User: The target is a DUF433 domain-containing protein from a Chloroflexota bacterium.

Target sequence: MVATAVHEHRYVHEVPGVNGGYPVVRGTRTPVRSIVEIFRQLDDFDRTAAYFSHLSPEQVRDALEYYIVHPERVDEDQRLNQAAWRRLTGR

Starting binder: MKKKKLKKMTKKEIKKEINFFAKLFFKILKKAFKKGKFDEKTLDELRVVLEQFLIFVVKVKKSQ

The predicted pose of the binder on its target:
Amino acid sequence: MVATAVHEHRYVHEVPGVNGGYPVVRGTRTPVRSIVEIFRQLDDFDRTAAYFSHLSPEQVRDALEYYIVHPERVDEDQRLNQAAWRRLTGR
Amino acid sequence: MKKKKLKKMTKKEIKKEINFFAKLFFKILKKAFKKGKFDEKTLDELRVVLEQFLIFVVKVKKSQ
Repeated sequence: MVATAVHEHRYVHEVPGVNGGYPVVRGTRTPVRSIVEIFRQLDDFDRTAAYFSHLSPEQVRDALEYYIVHPERVDEDQRLNQAAWRRLTGR
Repeated sequence: MKKKKLKKMTKKEIKKEINFFAKLFFKILKKAFKKGKFDEKTLDELRVVLEQFLIFVVKVKKSQ
């Protein structure tokens, strides 16, 4: 077994019934999807963290690092959310 | 290579999009009010719209 440190997500988990079971920040309902999307728009960590004032910068950083390591779950969440938006609006 | 650059929205375009979001929020709320309850479907629709509104606001602010 490679003695590689498992990337531990201190502040990210999946909870049944919260955000459809897709990743959120622990103790909150804030999806990792939302943080990733705002960071994608701003390309600036400090400004991204400012939009999530209920989270610490450490929580925001961990969510972004989680996405780098585990993109598939977050990307699926985004696809489903966008599909819901399209169904709601016809856009 | 240059990607599509951020297009700066005019004040008129921003107002139009804000009105779209406002009408959408009111439509969802009116539907819930007619039902007499705010069920999970209503909350889910509101969450979807609020996230898209946040993204829109972020895009407007970064274009200023």

Expert: All structures and binding outcomes here are computed predictions, not laboratory measurements.

User: The first trial makes V49R and E51L in binder helix 2. Val49 grazes the target's Trp85 and Leu88, while Glu51 salt-bridges its Arg33 and hydrogen-bonds to Ser34. What happens?

Expert: Computed binding goes down sharply, and the binder has no reliable placement. Leucine cannot replace Glu51's polar bonds, and arginine may suit the hydrophobic patch poorly.

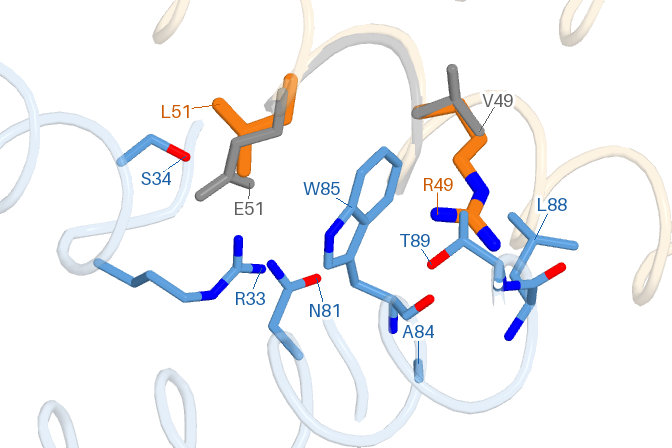
V49R and E51L overlaid on the earlier pose near target Arg33, Ser34 and Trp85, with old side chains gray, new ones orange and target residues blue. The close-ups each come from a single predicted structure, whose polar contacts are dashed; the text goes by what most predictions agree on, which may be fewer bonds.

User: What about I55L and V58L in helix 2? Ile55 lies against the target's Glu37, and Val58 against its Gln41, Leu42 and Tyr51.

Expert: This variant is predicted to bind more weakly. Leu55 keeps the Glu37 contact, but Leu58 holds only Leu42, and neighboring contacts slip. Shape probably matters here as well as hydrophobicity.

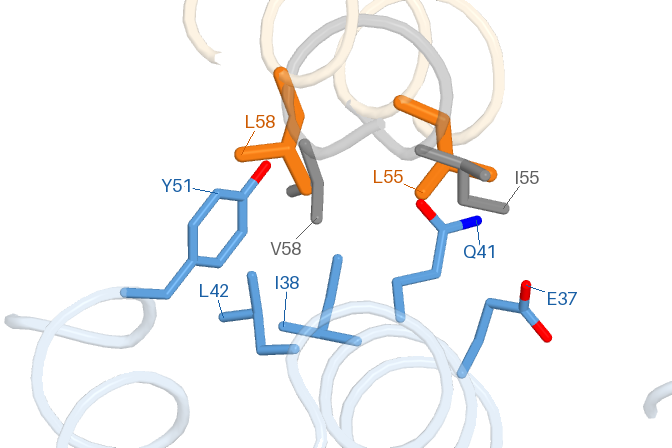
I55L and V58L beside target Glu37, Gln41, Leu42 and Tyr51.

User: Next, V58I comes with F20Y. In helix 1, Phe20 rests on the target's Trp85, Thr89 and Arg91.

Expert: The pair is computed to be unfavorable, and the pose becomes uncertain. Both edits enlarge side chains that may already fit snugly.

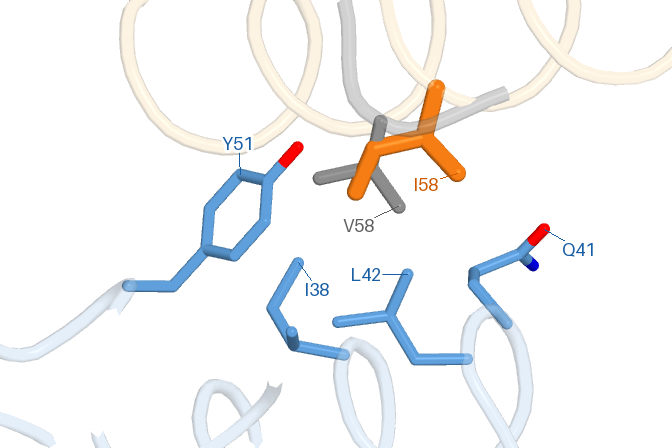
V58I beside target Ile38, Gln41, Leu42 and Tyr51.

User: And E17N with E45Y? Glu17, in helix 1, salt-bridges the target's Arg91; Glu45, in helix 2, touches its Leu88.

Expert: Computed binding goes down, with no dependable pose. Removing two negative charges near an arginine-bearing surface could be the cost.

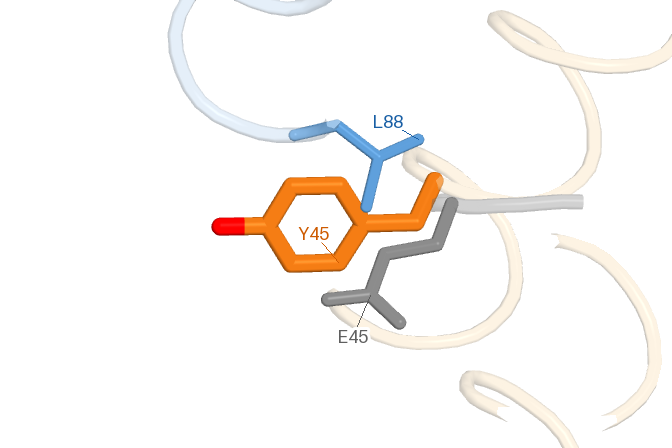
E45Y beside target Leu88.

User: F20R replaces the ring on the target's Trp85, and L54V shortens a helix 2 residue touching its Ile38 and Tyr51. How does that fare?

Expert: Weaker binding is predicted, and the placement is unclear. Arg20 might repel the target's Arg91, while valine may leave a gap.

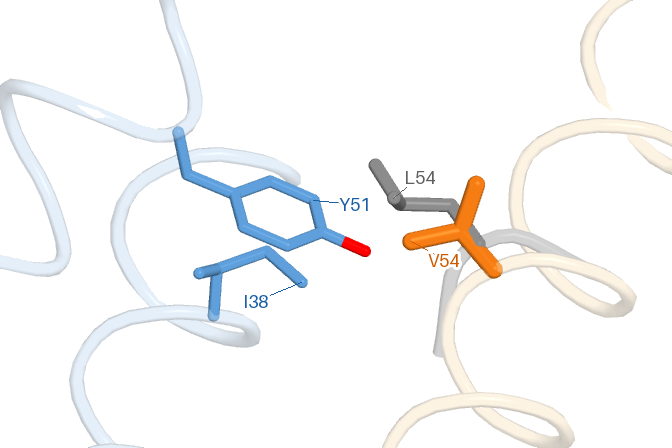
L54V beside target Ile38 and Tyr51.

User: Now F21I and K59T. Phe21, in helix 1, contacts the target's Trp85; Lys59, in helix 2, leans on its Gln41.

Expert: Computed binding is essentially unchanged, so the template stays. Both replacements merely brush their partners, suggesting that neither original contact is essential.

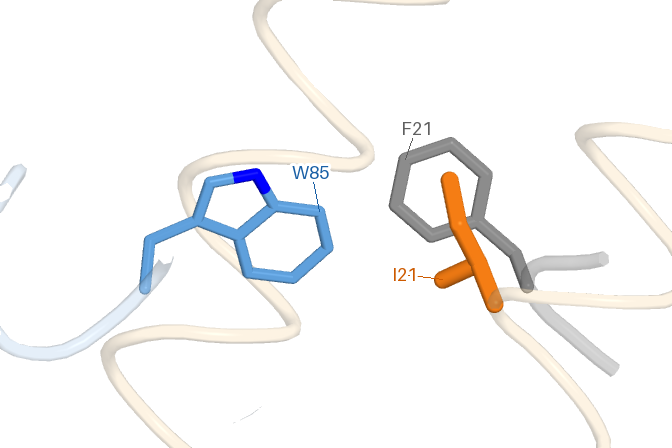
F21I beside target Trp85.

User: What do L24W and I55K do? Leu24, in helix 1, sits on the target's Trp85, and Ile55 on its Glu37.

Expert: They are computed to be strongly unfavorable, leaving no trustworthy pose. Tryptophan may crowd Trp85, and lysine, despite Glu37's opposite charge, may pack poorly.

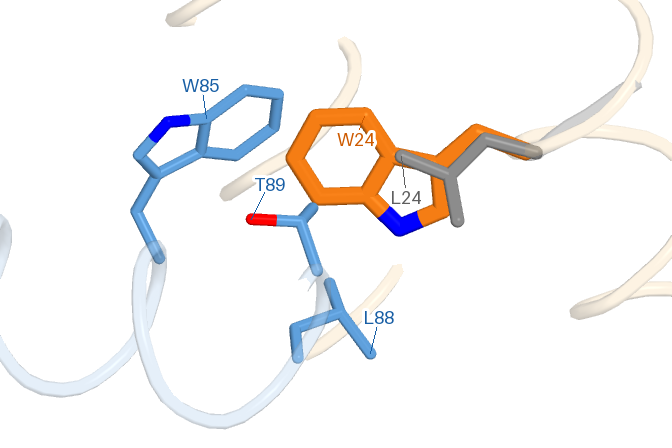
L24W overlaid on the earlier pose near target Trp85, Leu88 and Thr89.

User: Suppose I55K comes with V48N instead. Val48, in helix 2, nestles against the target's Ala84 and Trp85.

Expert: The binder is predicted to bind much more weakly, again without a settled pose. Asparagine puts a polar group on a nonpolar patch, though the repeated drop also casts suspicion on Lys55.

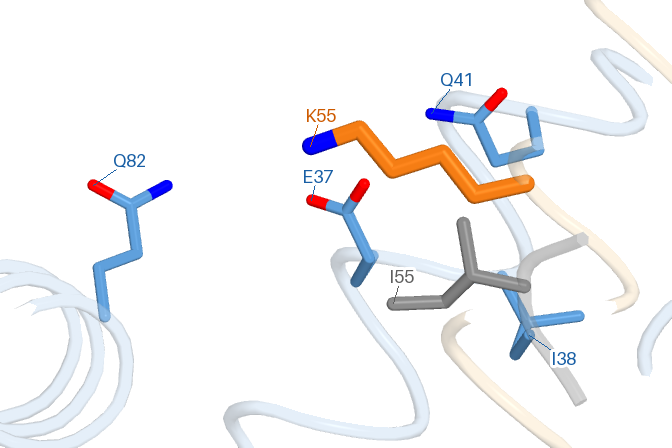
I55K beside target Glu37, Ile38 and Gln41.

User: How about K59W and K62A? Both helix 2 lysines touch the target's Gln41, and Lys62 hydrogen-bonds to its backbone.

Expert: Predicted binding holds about level, and the template stays. Trp59 skims Gln41, Ala62 has no lasting contact, and binder Leu54 leaves the target's Ile38. This end of the helix seems tolerant.

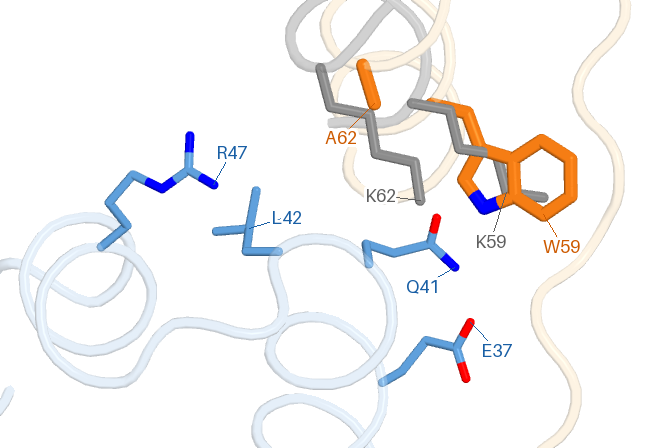
K59W and K62A near target Glu37, Gln41 and Leu42.

User: Then K59W with I55Y, replacing the lysine on the target's Gln41 and the isoleucine on its Glu37?

Expert: Computed binding goes up greatly, and this becomes the template. Tyr55 spreads across the target's Ser34, Glu37 and Ile38, and both new residues make backbone hydrogen bonds with Gln41. Binder Arg47 and Glu51 gain hydrogen bonds to the target's Asn81. The ring's broader coverage plausibly helps, but neither edit is tested alone.

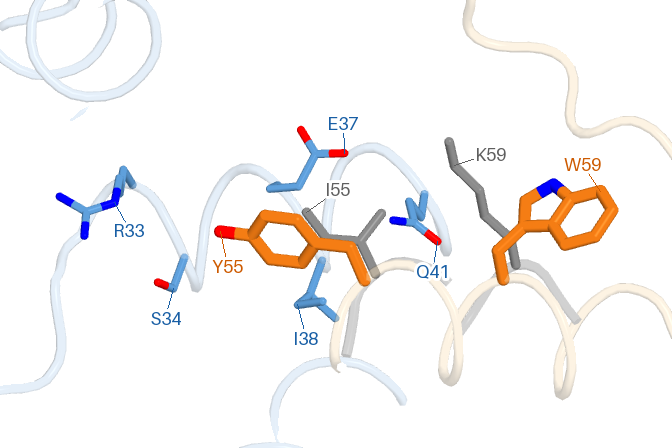
I55Y and K59W beside target Ser34, Glu37, Ile38 and Gln41.

User: On that template, what about E17Q and F21M? Glu17 pairs with the target's Arg91, and Phe21 touches its Trp85.

Expert: Far weaker binding is predicted, with no clear pose. Glutamine cannot form the salt bridge, a likely cost given that position 21 has tolerated a change before.

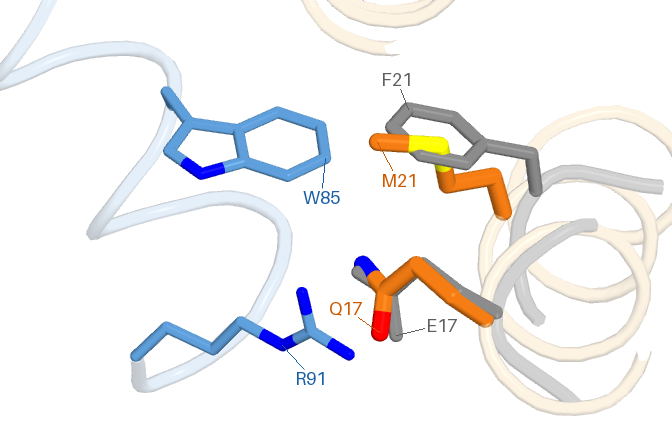
E17Q and F21M overlaid on the earlier pose near target Trp85 and Arg91.

User: And E17D with F21Y, at those same two contacts?

Expert: Computed binding goes down. Tyr21 still meets the target's Trp85, but Asp17 and Phe20 both lose its Arg91. Aspartate keeps the charge yet seems too short.

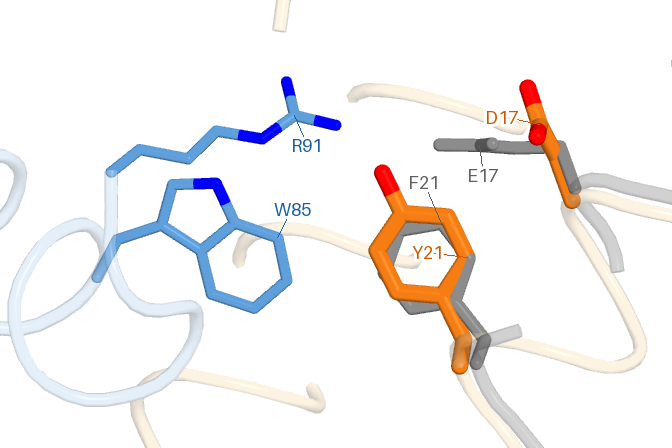
E17D and F21Y near target Trp85 and Arg91.

User: Next are E51S and K61H. Glu51 bonds with the target's Arg33, Ser34 and Asn81; Lys61, in helix 2, only brushes its Tyr51.

Expert: The combination is computed to be highly unfavorable. His61 hydrogen-bonds to the target's Tyr51, but Ser51 keeps only a hydrogen bond to Arg33, and binder Arg47 loses Asn81. Dismantling that polar network probably outweighs the gain.

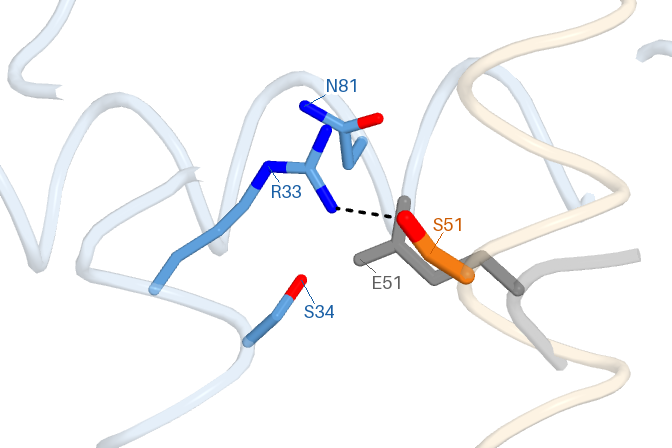
E51S beside target Arg33, Ser34 and Asn81.

User: What of Q52Y and K61D? Gln52, in helix 2, lies on the target's Trp85, and Lys61 grazes its Tyr51.

Expert: This design is predicted to bind more tightly and becomes the template. Tyr52 keeps the Trp85 contact, while Asp61 salt-bridges the target's Arg47 and hydrogen-bonds to its Tyr51. Aromatic packing and the charge reversal could both contribute.

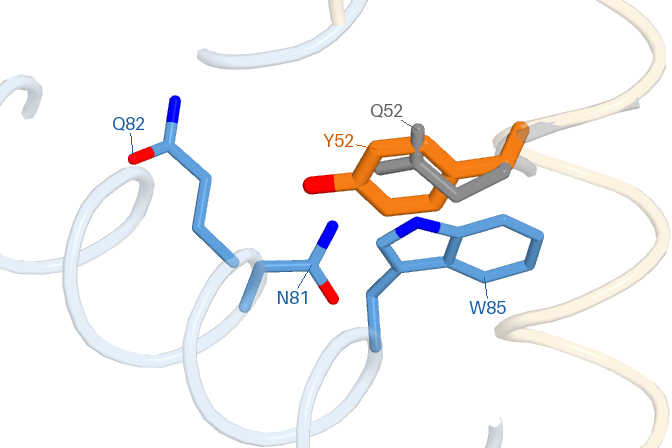
Q52Y beside target Asn81, Gln82 and Trp85.

User: Now L24A and V48G. Both original residues touch the target's Trp85 and Leu88, and Val48 also meets Ala84.

Expert: Computed binding goes down steeply. Ala24 just reaches the target's Thr89, and Gly48 only skims Asn81 and Trp85. The hydrophobic cluster is probably hollowed out, and glycine may also loosen the helix.

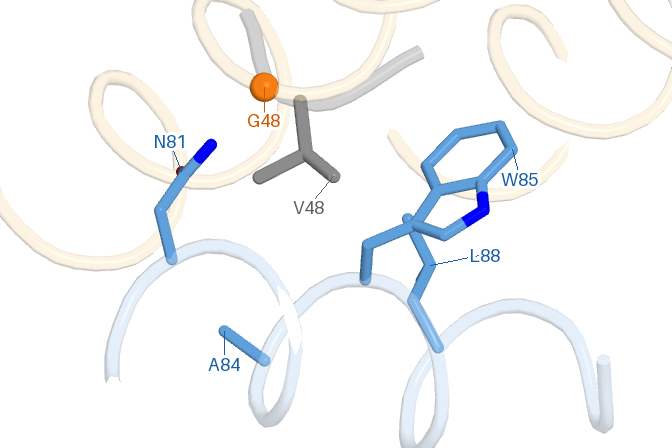
V48G beside target Asn81, Ala84, Trp85 and Leu88.

User: What about F20D with E51Y? Phe20 covers the target's Trp85, Thr89 and Arg91, and Glu51 bonds with Arg33, Ser34 and Asn81.

Expert: These edits are computed to be unfavorable. Asp20 makes no stable contact, and binder Tyr51 rests on the target's Pro31 and Ser34 without glutamate's bonds. Both losses likely matter.

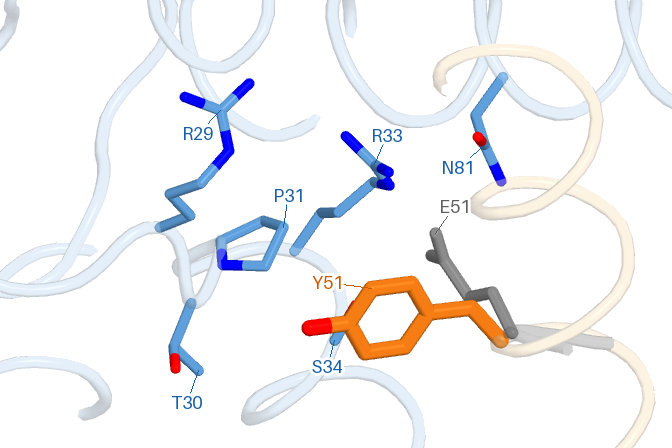
E51Y near target Pro31, Arg33, Ser34 and Asn81.

User: And F20D with Y52M, replacing two rings that touch the target's Trp85?

Expert: The prediction is much weaker binding. Met52 contacts the target's Gln82 and Trp85, but Asp20 finds no steady partner, and binder Glu17 loses its salt bridge. Phe20 may help hold that bridge in place.

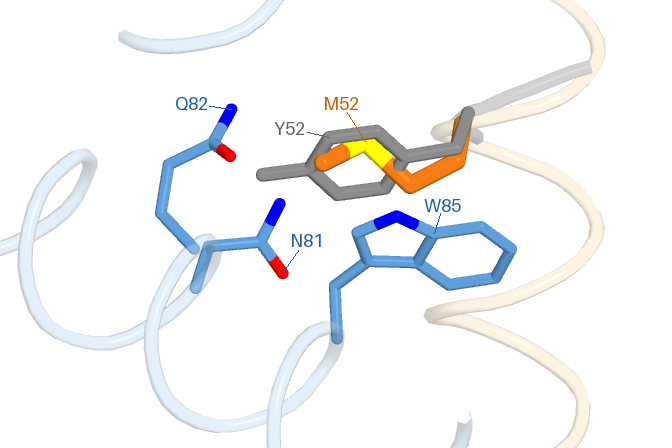
Y52M beside target Asn81, Gln82 and Trp85.

User: How do E51P and Y55F fare? Glu51 bonds with the target's Arg33, Ser34 and Asn81; Tyr55 hydrogen-bonds to Ser34 and also contacts Glu37, Ile38 and Gln41.

Expert: Computed binding goes down heavily. Pro51 holds no steady contact, and Phe55 touches only Gln41. Proline may distort the helix and phenylalanine lacks the hydroxyl, but their effects cannot be separated.

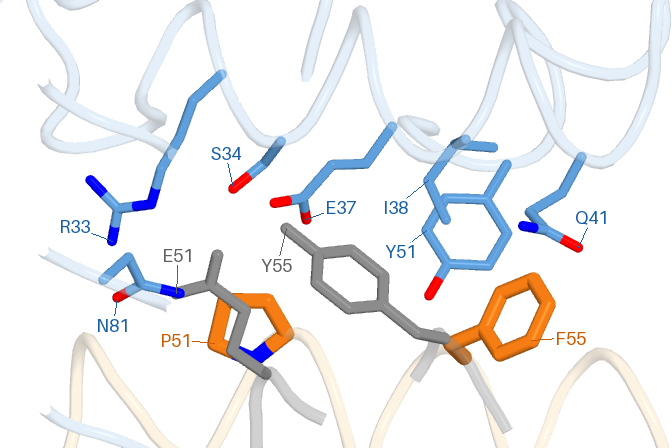
E51P and Y55F near target Arg33, Ser34, Ile38 and Gln41.

User: Which design is best overall?

Expert: The template carrying Q52Y, I55Y, K59W and K61D. It is predicted to bind far more tightly than the starting binder, with a confidently modelled interface.

Final binder: MKKKKLKKMTKKEIKKEINFFAKLFFKILKKAFKKGKFDEKTLDELRVVLEYFLYFVVWVDKSQ

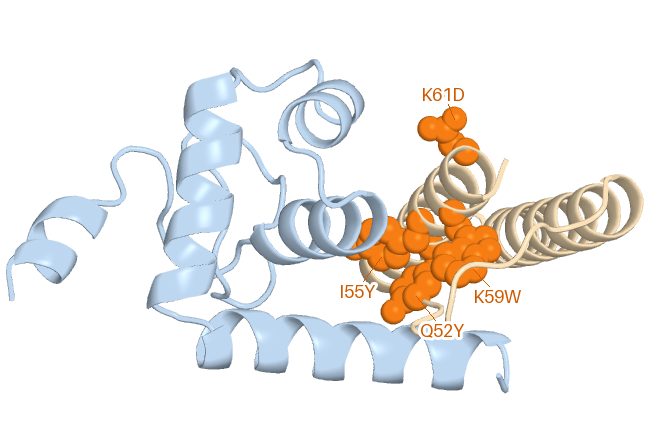
The final complex, with the target pale blue, the binder pale orange and side chains that differ from the start as orange spheres.

User: So what does this target want from a binder?

Expert: Edits come in pairs, so single-position preferences are inferences. The predictions favor a hydrophobic cluster around the target's Trp85 and Leu88, built from binder Phe20, Leu24, Val48 and Tyr52. Along the target's other contacted helix, they favor Tyr55 across Ser34, Glu37 and Ile38, with Leu54 and compact Val58 alongside and Trp59 by Gln41.

They also favor acidic side chains that reach the target's arginines: Glu17 for Arg91, Glu51 for Arg33 and Asp61 for Arg47. Binder positions 21, 59 and 62 look more forgiving.

The changes to avoid, by these predictions, are shortening or neutralizing Glu17, replacing Glu51, putting a charge at 20 or lysine at 55, enlarging Val58, markedly resizing Leu24, and making position 48 polar or tiny.